This site on the Antitoxin SocA-like Panacea domain-containing protein posed a mixed chemical problem. Its largely helical surface placed leucines and aromatic rings beside glutamates and lysines, so a binder had to cover hydrophobic groups while leaving charged ones with partners or water. The binder was a nanobody, numbered here sequentially along its chain. All structures and binding effects were computed, and none was measured.

Target: MEAMEIAKYFLFLARNREAGNTISNLKIQKMLYYAQGYSLCLFEKPLFSDRIEAWKHGPVVKTIYKQFKKYGLDSISFDELSNFNTDSIANNKEIQELLVFIFNKYGSMSA

Starting nanobody: QVKLQESGGGLVQPGGSLRLSCASSVPLSDLFYMGWYRQAPGKQRELVAGILLGGTTTYADSVKGRFTISRDDAKNTVFLQMNSLTTEDTAVYYCNANDIDGEPGELYWGQGTQVTVSS

Predicted starting complex, target first:
């Protein structure tokens, strides 16, 4: 599975959350890191094939950084979801349950 | 802090069935994941089956259709029903769990229970 699909699913969850939750590039990167960690530890397989790099401010998936760097430290626009289809994740209950858990645990944490 | 106790292992003939139990010292709602792993002599430990807090299950291809993982929240226990056993299922079976508040790599393990499939 590609990291961009997972990142957009987190953005989708943020859009649907009560009180108009927002999500930054930095928070997306943190949630991707934890999602990969859980998959490797619990299911003994990577969730996504994209490489996680060690950067000054933490772990980064380069393709996600390049896509969302235009927002800087601000919230990512929900327009990024304009052609996003949730069915591949919704039809994989193992992945869906993990991503919802990650989002609920880490998605509301400040910095 | 989380203690896991496996039971139900033993000697069984090929084609037979066994039911493994994993009792948790804490409510199952405190655990995001519980799973069964097995290790045969000279082999690496491998995933057999897992169950998430929300009820989602996963199985290794080698046991799919023959094994069923389930949970009983009232008994703080996870079960592994093993049917149509073959000699290739002979191993020590370990239960593990991840605390909902813990780190990804923070797993608790039981001591294991021996399953031997032999004629």
């Amino acid at each position: 599975m590609e990291a961009m699909e997972i990142a957009k699913y987190f953005l989708f969850l943020a859009r649907n959350r009560e009180a108009g939750n927002t999500i930054s590039n930095l928070k997306i990167q943190k949630m991707l890191y934890y999602a990969q960690g859980y998959s490797l530890c619990l299911f003994e397989k990577p969730l996504f094939s994209d490489r996680i790099e060690a950067w000054k401010h933490g772990p980064v998936v380069k393709t996600i950084y390049k896509q969302f760097k235009k927002y800087g430290l601000d919230s990512i626009s929900f327009d990024e979801l304009s052609n996003f289809n949730t069915d591949s994740i919704a039809n994989n209950k193992e992945i869906q349950e993990l991503l919802v858990f990650i989002f609920n645990k880490y998605g509301s944490m400040s910095a | 802090q989380v203690k896991l106790q496996e039971s139900g292992g033993g000697l069984v003939q090929p084609g037979g069935s066994l039911r493994l139990s994993c009792a948790s010292s804490v409510p199952l709602s405190d655990l995001f994941y519980m799973g069964w792993y097995r290790q045969a002599p000279g082999k690496q430990r491998e995933l057999v089956a897992g169950i998430l807090l929300g009820g989602t299950t996963t199985y290794a291809d080698s046991v799919k259709g023959r094994f069923t993982i389930s949970r009983d929240d009232a008994k703080n226990t996870v079960f592994l029903q093993m049917n149509s056993l073959t000699t290739e299922d002979t191993a020590v079976y370990y239960c593990n769990a991840n605390d909902i508040d813990g780190e990804p790599g923070e797993l608790y393990w039981g001591q294991g229970t021996q399953v031997t499939v032999s004629s």

At the start, the nanobody's CDR1 lay against target L42, F43, L98 and F101. CDR2 met target K93, E94 and E97, while CDR3 reached Y38 and K105.

## Candidate 1

The variant with T to S at position 56 and I to P at position 100 was predicted to bind worse than the starting nanobody. S56 kept a hydrogen bond to target E97 but lost threonine's packing on K93 and E94. P100 exchanged packing on target F101 for K105, and its backbone bond moved to Y106. Nanobody Y33 and Y37 also lost their bonds to the target's L42 backbone. Neither substitution could be blamed alone.

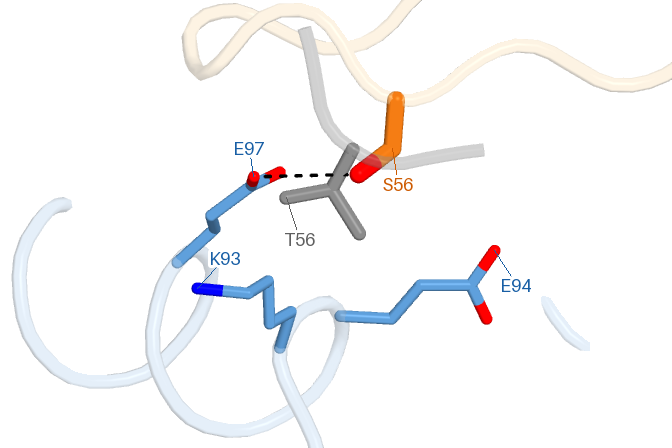
T to S at position 56 beside target K93, E94 and E97, with the old side chain gray, the new one orange and target residues blue. Throughout, dashed lines are the polar contacts of just the one model drawn; some don't hold up in repeat predictions, and the text doesn't count them.

## Candidate 2

L to N at position 53 brought no predicted change from the working design. Both side chains only grazed target E97, suggesting that polarity mattered little at this peripheral CDR2 position.

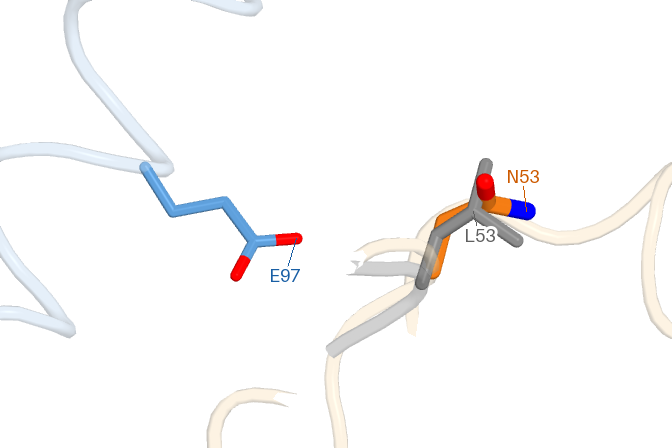
L to N at position 53, with target E97.

## Candidate 3

With E to G at position 103, the nanobody was predicted to grip better, and this became the working design. The glutamate had only brushed target Y34 and Y38, and glycine similarly brushed Y38 and Y106. Nearby, nanobody L107 gained packing on target C41. Glycine's backbone freedom may have helped CDR3 settle.

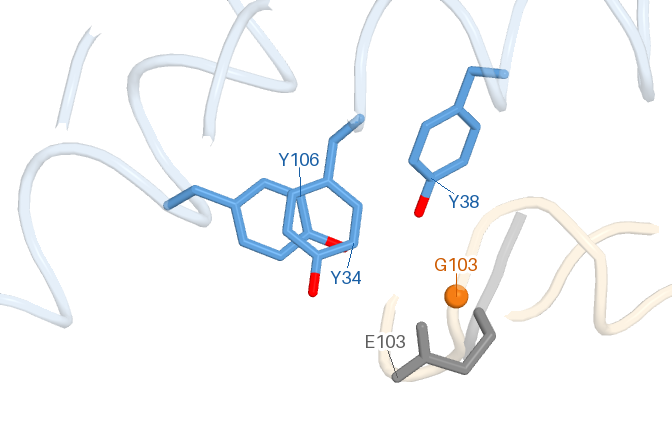
E to G at position 103, with target Y34, Y38 and Y106.

## Candidate 4

The binder with I to V at position 100 and G to L at position 103 was expected to bind less avidly than the working design. The shorter valine kept the backbone bond to target K105 but no longer reached F101. Leucine added bulk yet only skimmed target Y38. Either could have been responsible.

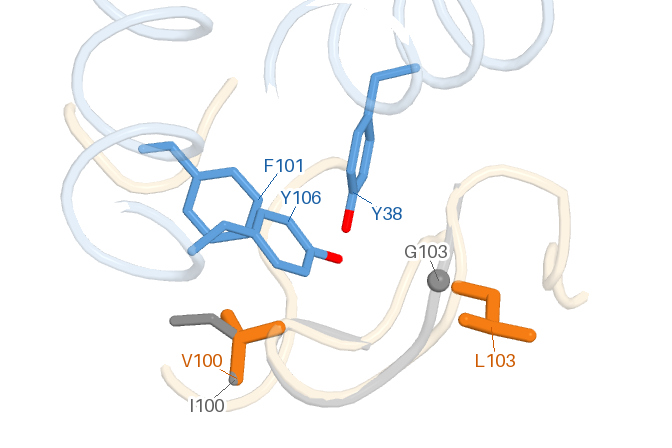
I to V at position 100 and G to L at position 103, with target Y38, F101 and Y106.

## Candidate 5

T to F at position 56 greatly weakened the predicted interaction. Threonine had nestled against target K93 and E94 and hydrogen-bonded to E97, whereas the variant could not be placed reliably on the target. A large ring without a hydroxyl was probably a poor fit for this charged spot.

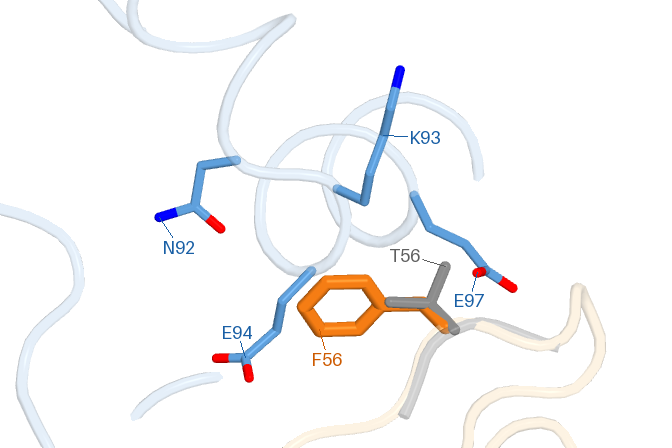
T to F at position 56, laid onto the earlier design's pose, with target N92, K93, E94 and E97.

## Candidate 6

The variant with G to A at position 103 was predicted to bind worse. Alanine made only glancing contact with target Y38, while nanobody G102 lost its backbone bond to that residue and F32 its packing there. With glycine also favored over glutamate, it seemed that even a small side chain hindered this loop.

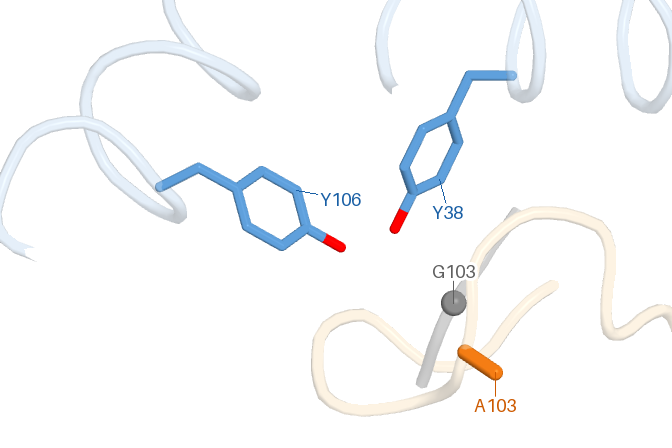
G to A at position 103, with target Y38 and Y106.

## Candidate 7

T to S at position 56 together with T to L at position 58 was a predicted improvement, and both were carried forward. Serine retained threonine's contacts, adding a hydrogen bond to the target's K93 backbone and packing on E97. Leucine gave up a hydrogen bond to target E94 but lay against F43, a natural partner for a hydrocarbon side chain. Credit belonged to the pair, especially as serine had made fewer contacts in candidate 1.

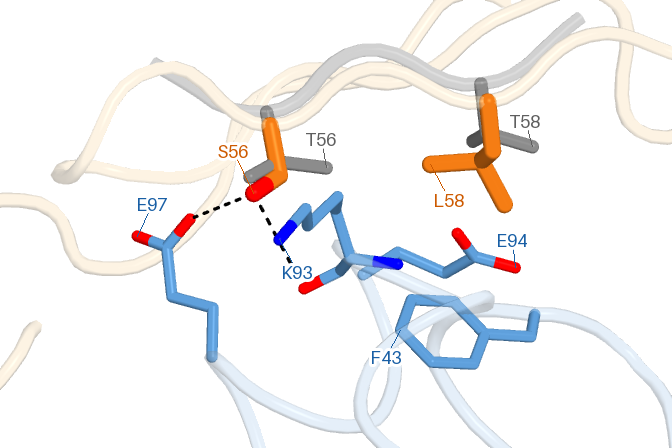
T to S at position 56 and T to L at position 58, with target F43, K93, E94 and E97.

## Candidate 8

With D to V at position 30, the modelled grip stayed about the same. Neither residue made lasting contact with the target, which may explain why removing this CDR1 charge mattered little.

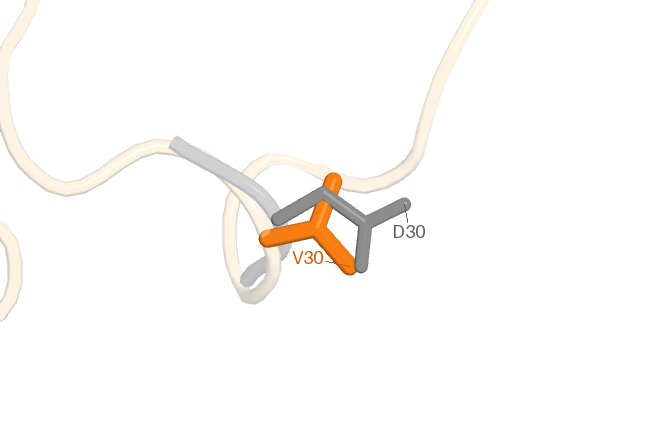
D to V at position 30, with no target residue close enough to draw.

## Candidate 9

The binder with D to P at position 99 was expected to bind more avidly, and it became the working design. The contacts did not explain this: neither residue steadily touched the target, and nanobody I100 lost its packing on target F101. Proline restricts the backbone and may have held CDR3 in a useful shape.

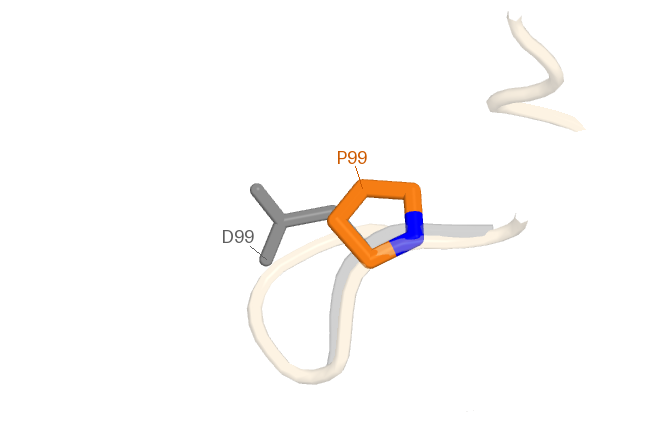
D to P at position 99, with no target residue close enough to draw.

## Candidate 10

I to V at position 100, this time alone, left the predicted interaction essentially unchanged. Both residues bonded to target K105 through the backbone. With isoleucine no longer packed on F101, shortening it apparently cost little.

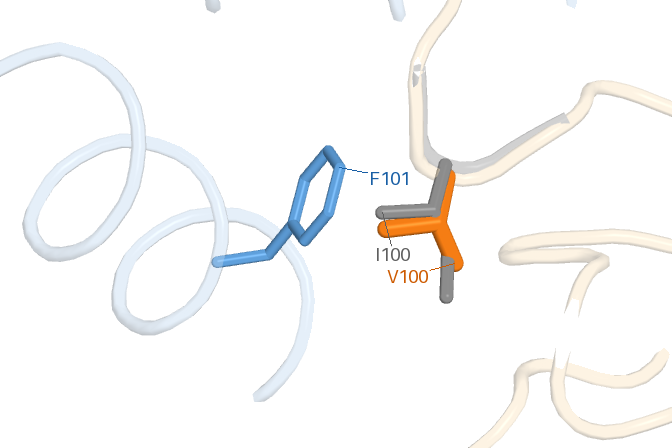
I to V at position 100, with target F101.

## Candidate 11

The variant with L to M at position 52 was predicted to bind about equally well. Flexible, nonpolar methionine kept leucine's contacts with target F43 and E97 and extended to E94 and L98. Nanobody Y33 came away from F43, perhaps offsetting that gain.

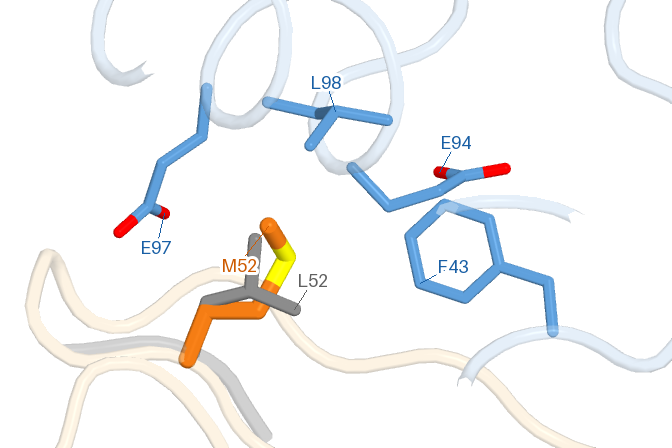
L to M at position 52, with target F43, E94, E97 and L98.

## Candidate 12

L to H at position 53 made no predicted difference. By now this position bonded to target E97 through its backbone, and histidine did the same. As with asparagine, the side chain seemed unimportant.

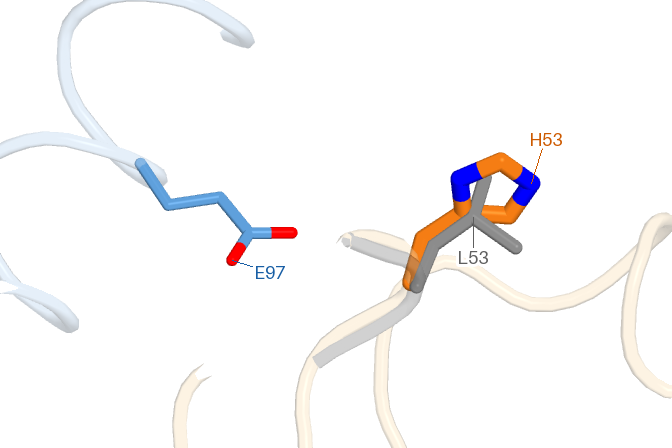
L to H at position 53, with target E97.

## Candidate 13

With F to I at position 32 and G to E at position 102, the predicted grip was far worse. Phenylalanine had spanned target Y38, L42, L98 and F101, but isoleucine reached only F101. E102 preserved glycine's backbone bonds to target Y38 and K105. Lost hydrophobic packing was a plausible cause, though the glutamate could have contributed.

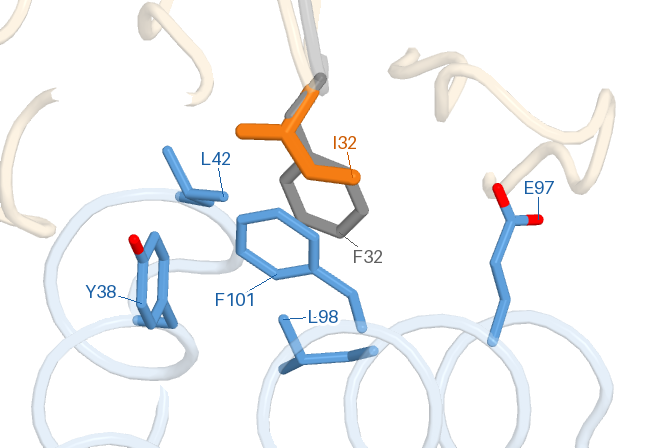
F to I at position 32, with target Y38, L42, E97, L98 and F101.

## Candidate 14

The binder with L to Y at position 52 and G to K at position 55 was expected to bind less avidly. Tyrosine bonded to the target's E94 backbone but left F43, while lysine, like glycine, scarcely met E97. Nanobody F32 lost packing on target L42, and Y33 lost its bond there and its contact with F43. The pair may have unsettled the hydrophobic center.

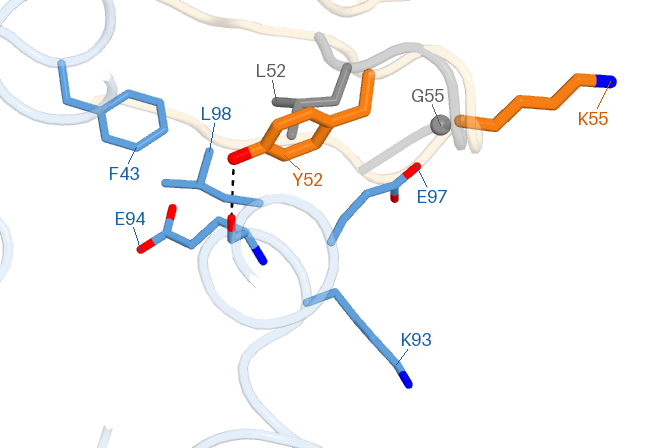
L to Y at position 52 and G to K at position 55, with target F43, K93, E94, E97 and L98.

## Candidate 15

F to S at position 32 sharply weakened the predicted interaction, and no dependable binding pose emerged. Small, polar serine presumably could not cover the hydrophobic patch that phenylalanine had occupied. This lone substitution supported the idea that the ring was an anchor.

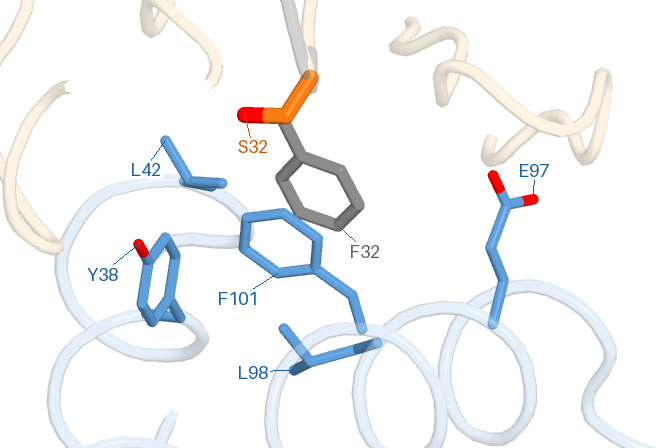
F to S at position 32, laid onto the earlier design's pose, with target Y38, L42, E97, L98 and F101.

## Candidate 16

The variant with L to H at position 52 and S to A at position 56 was predicted to bind far worse. Histidine kept contact with target F43 but shifted from E97 to E94. Alanine, lacking a hydroxyl, lost serine's bonds to target E97 and the K93 backbone, though its own backbone still bonded to E97. Nanobody L53 and Y33 also lost hydrogen bonds. The two substitutions' effects could not be separated.

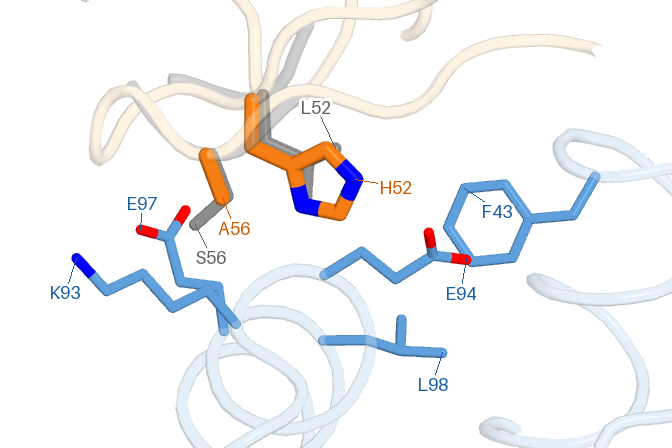
L to H at position 52 and S to A at position 56, with target F43, K93, E94, E97 and L98.

## Candidate 17

L to F at position 58 with N to L at position 98 brought no predicted change, so the working design stood. F58 added target L42 to leucine's contacts with F43 and E94, and nanobody L98 touched target Y38 as well as L42. Meanwhile nanobody F32 left Y38, and Y33 lost its bond to L42 and packing on F43. The added bulk apparently traded some contacts for others.

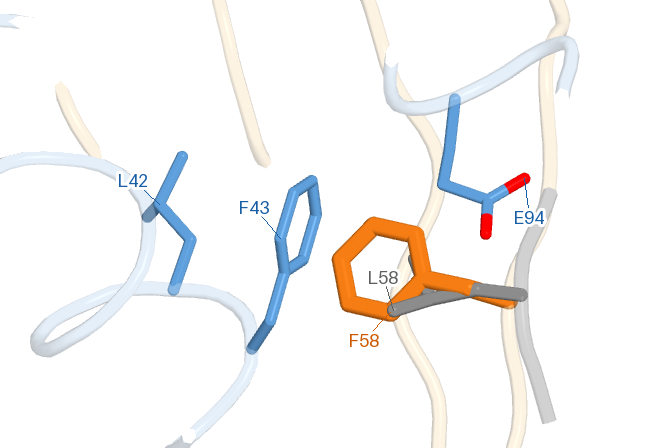
L to F at position 58, with target L42, F43 and E94.

## The resulting design

The best design was candidate 9, carrying T to S at position 56, T to L at 58, D to P at 99 and E to G at 103. It was predicted to bind far better than the start, with a confidently modelled interface.

Final nanobody: QVKLQESGGGLVQPGGSLRLSCASSVPLSDLFYMGWYRQAPGKQRELVAGILLGGSTLYADSVKGRFTISRDDAKNTVFLQMNSLTTEDTAVYYCNANPIDGGPGELYWGQGTQVTVSS

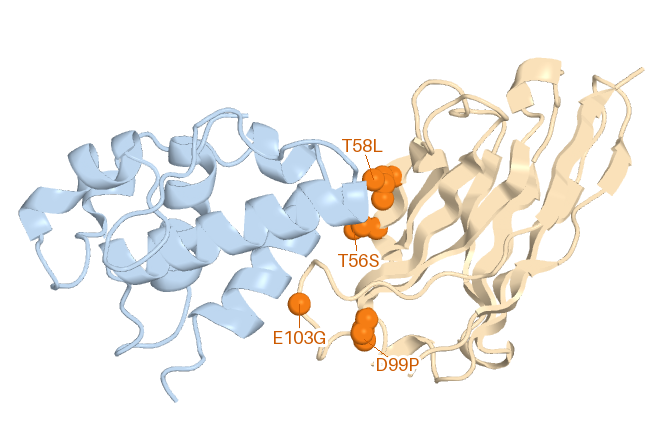
The whole final complex, with the target pale blue, the nanobody pale orange and side chains that differ from the start as orange spheres.

## What the target wanted

The predictions favored an aromatic ring at nanobody position 32, covering target Y38, L42, L98 and F101. They also favored nonpolar side chains against target F43, with leucine or methionine at position 52 and leucine at 58, the latter introduced with S56. Position 56 suited a small hydroxyl-bearing residue facing target E97. Around these, nanobody Y33 and Y37 bonded to the target's L42 backbone, and R45 formed a salt bridge with E44.

In CDR3, the predictions favored proline at 99 and glycine at 103, probably for loop shape, with the backbone at 100 and 102 bonding to the target and P104 resting on Y34, G37 and Y38. Positions 30 and 53 tolerated the substitutions tried. The predictions argued against shrinking the ring at 32, placing a bulky aromatic at 56, or adding a side chain at 103.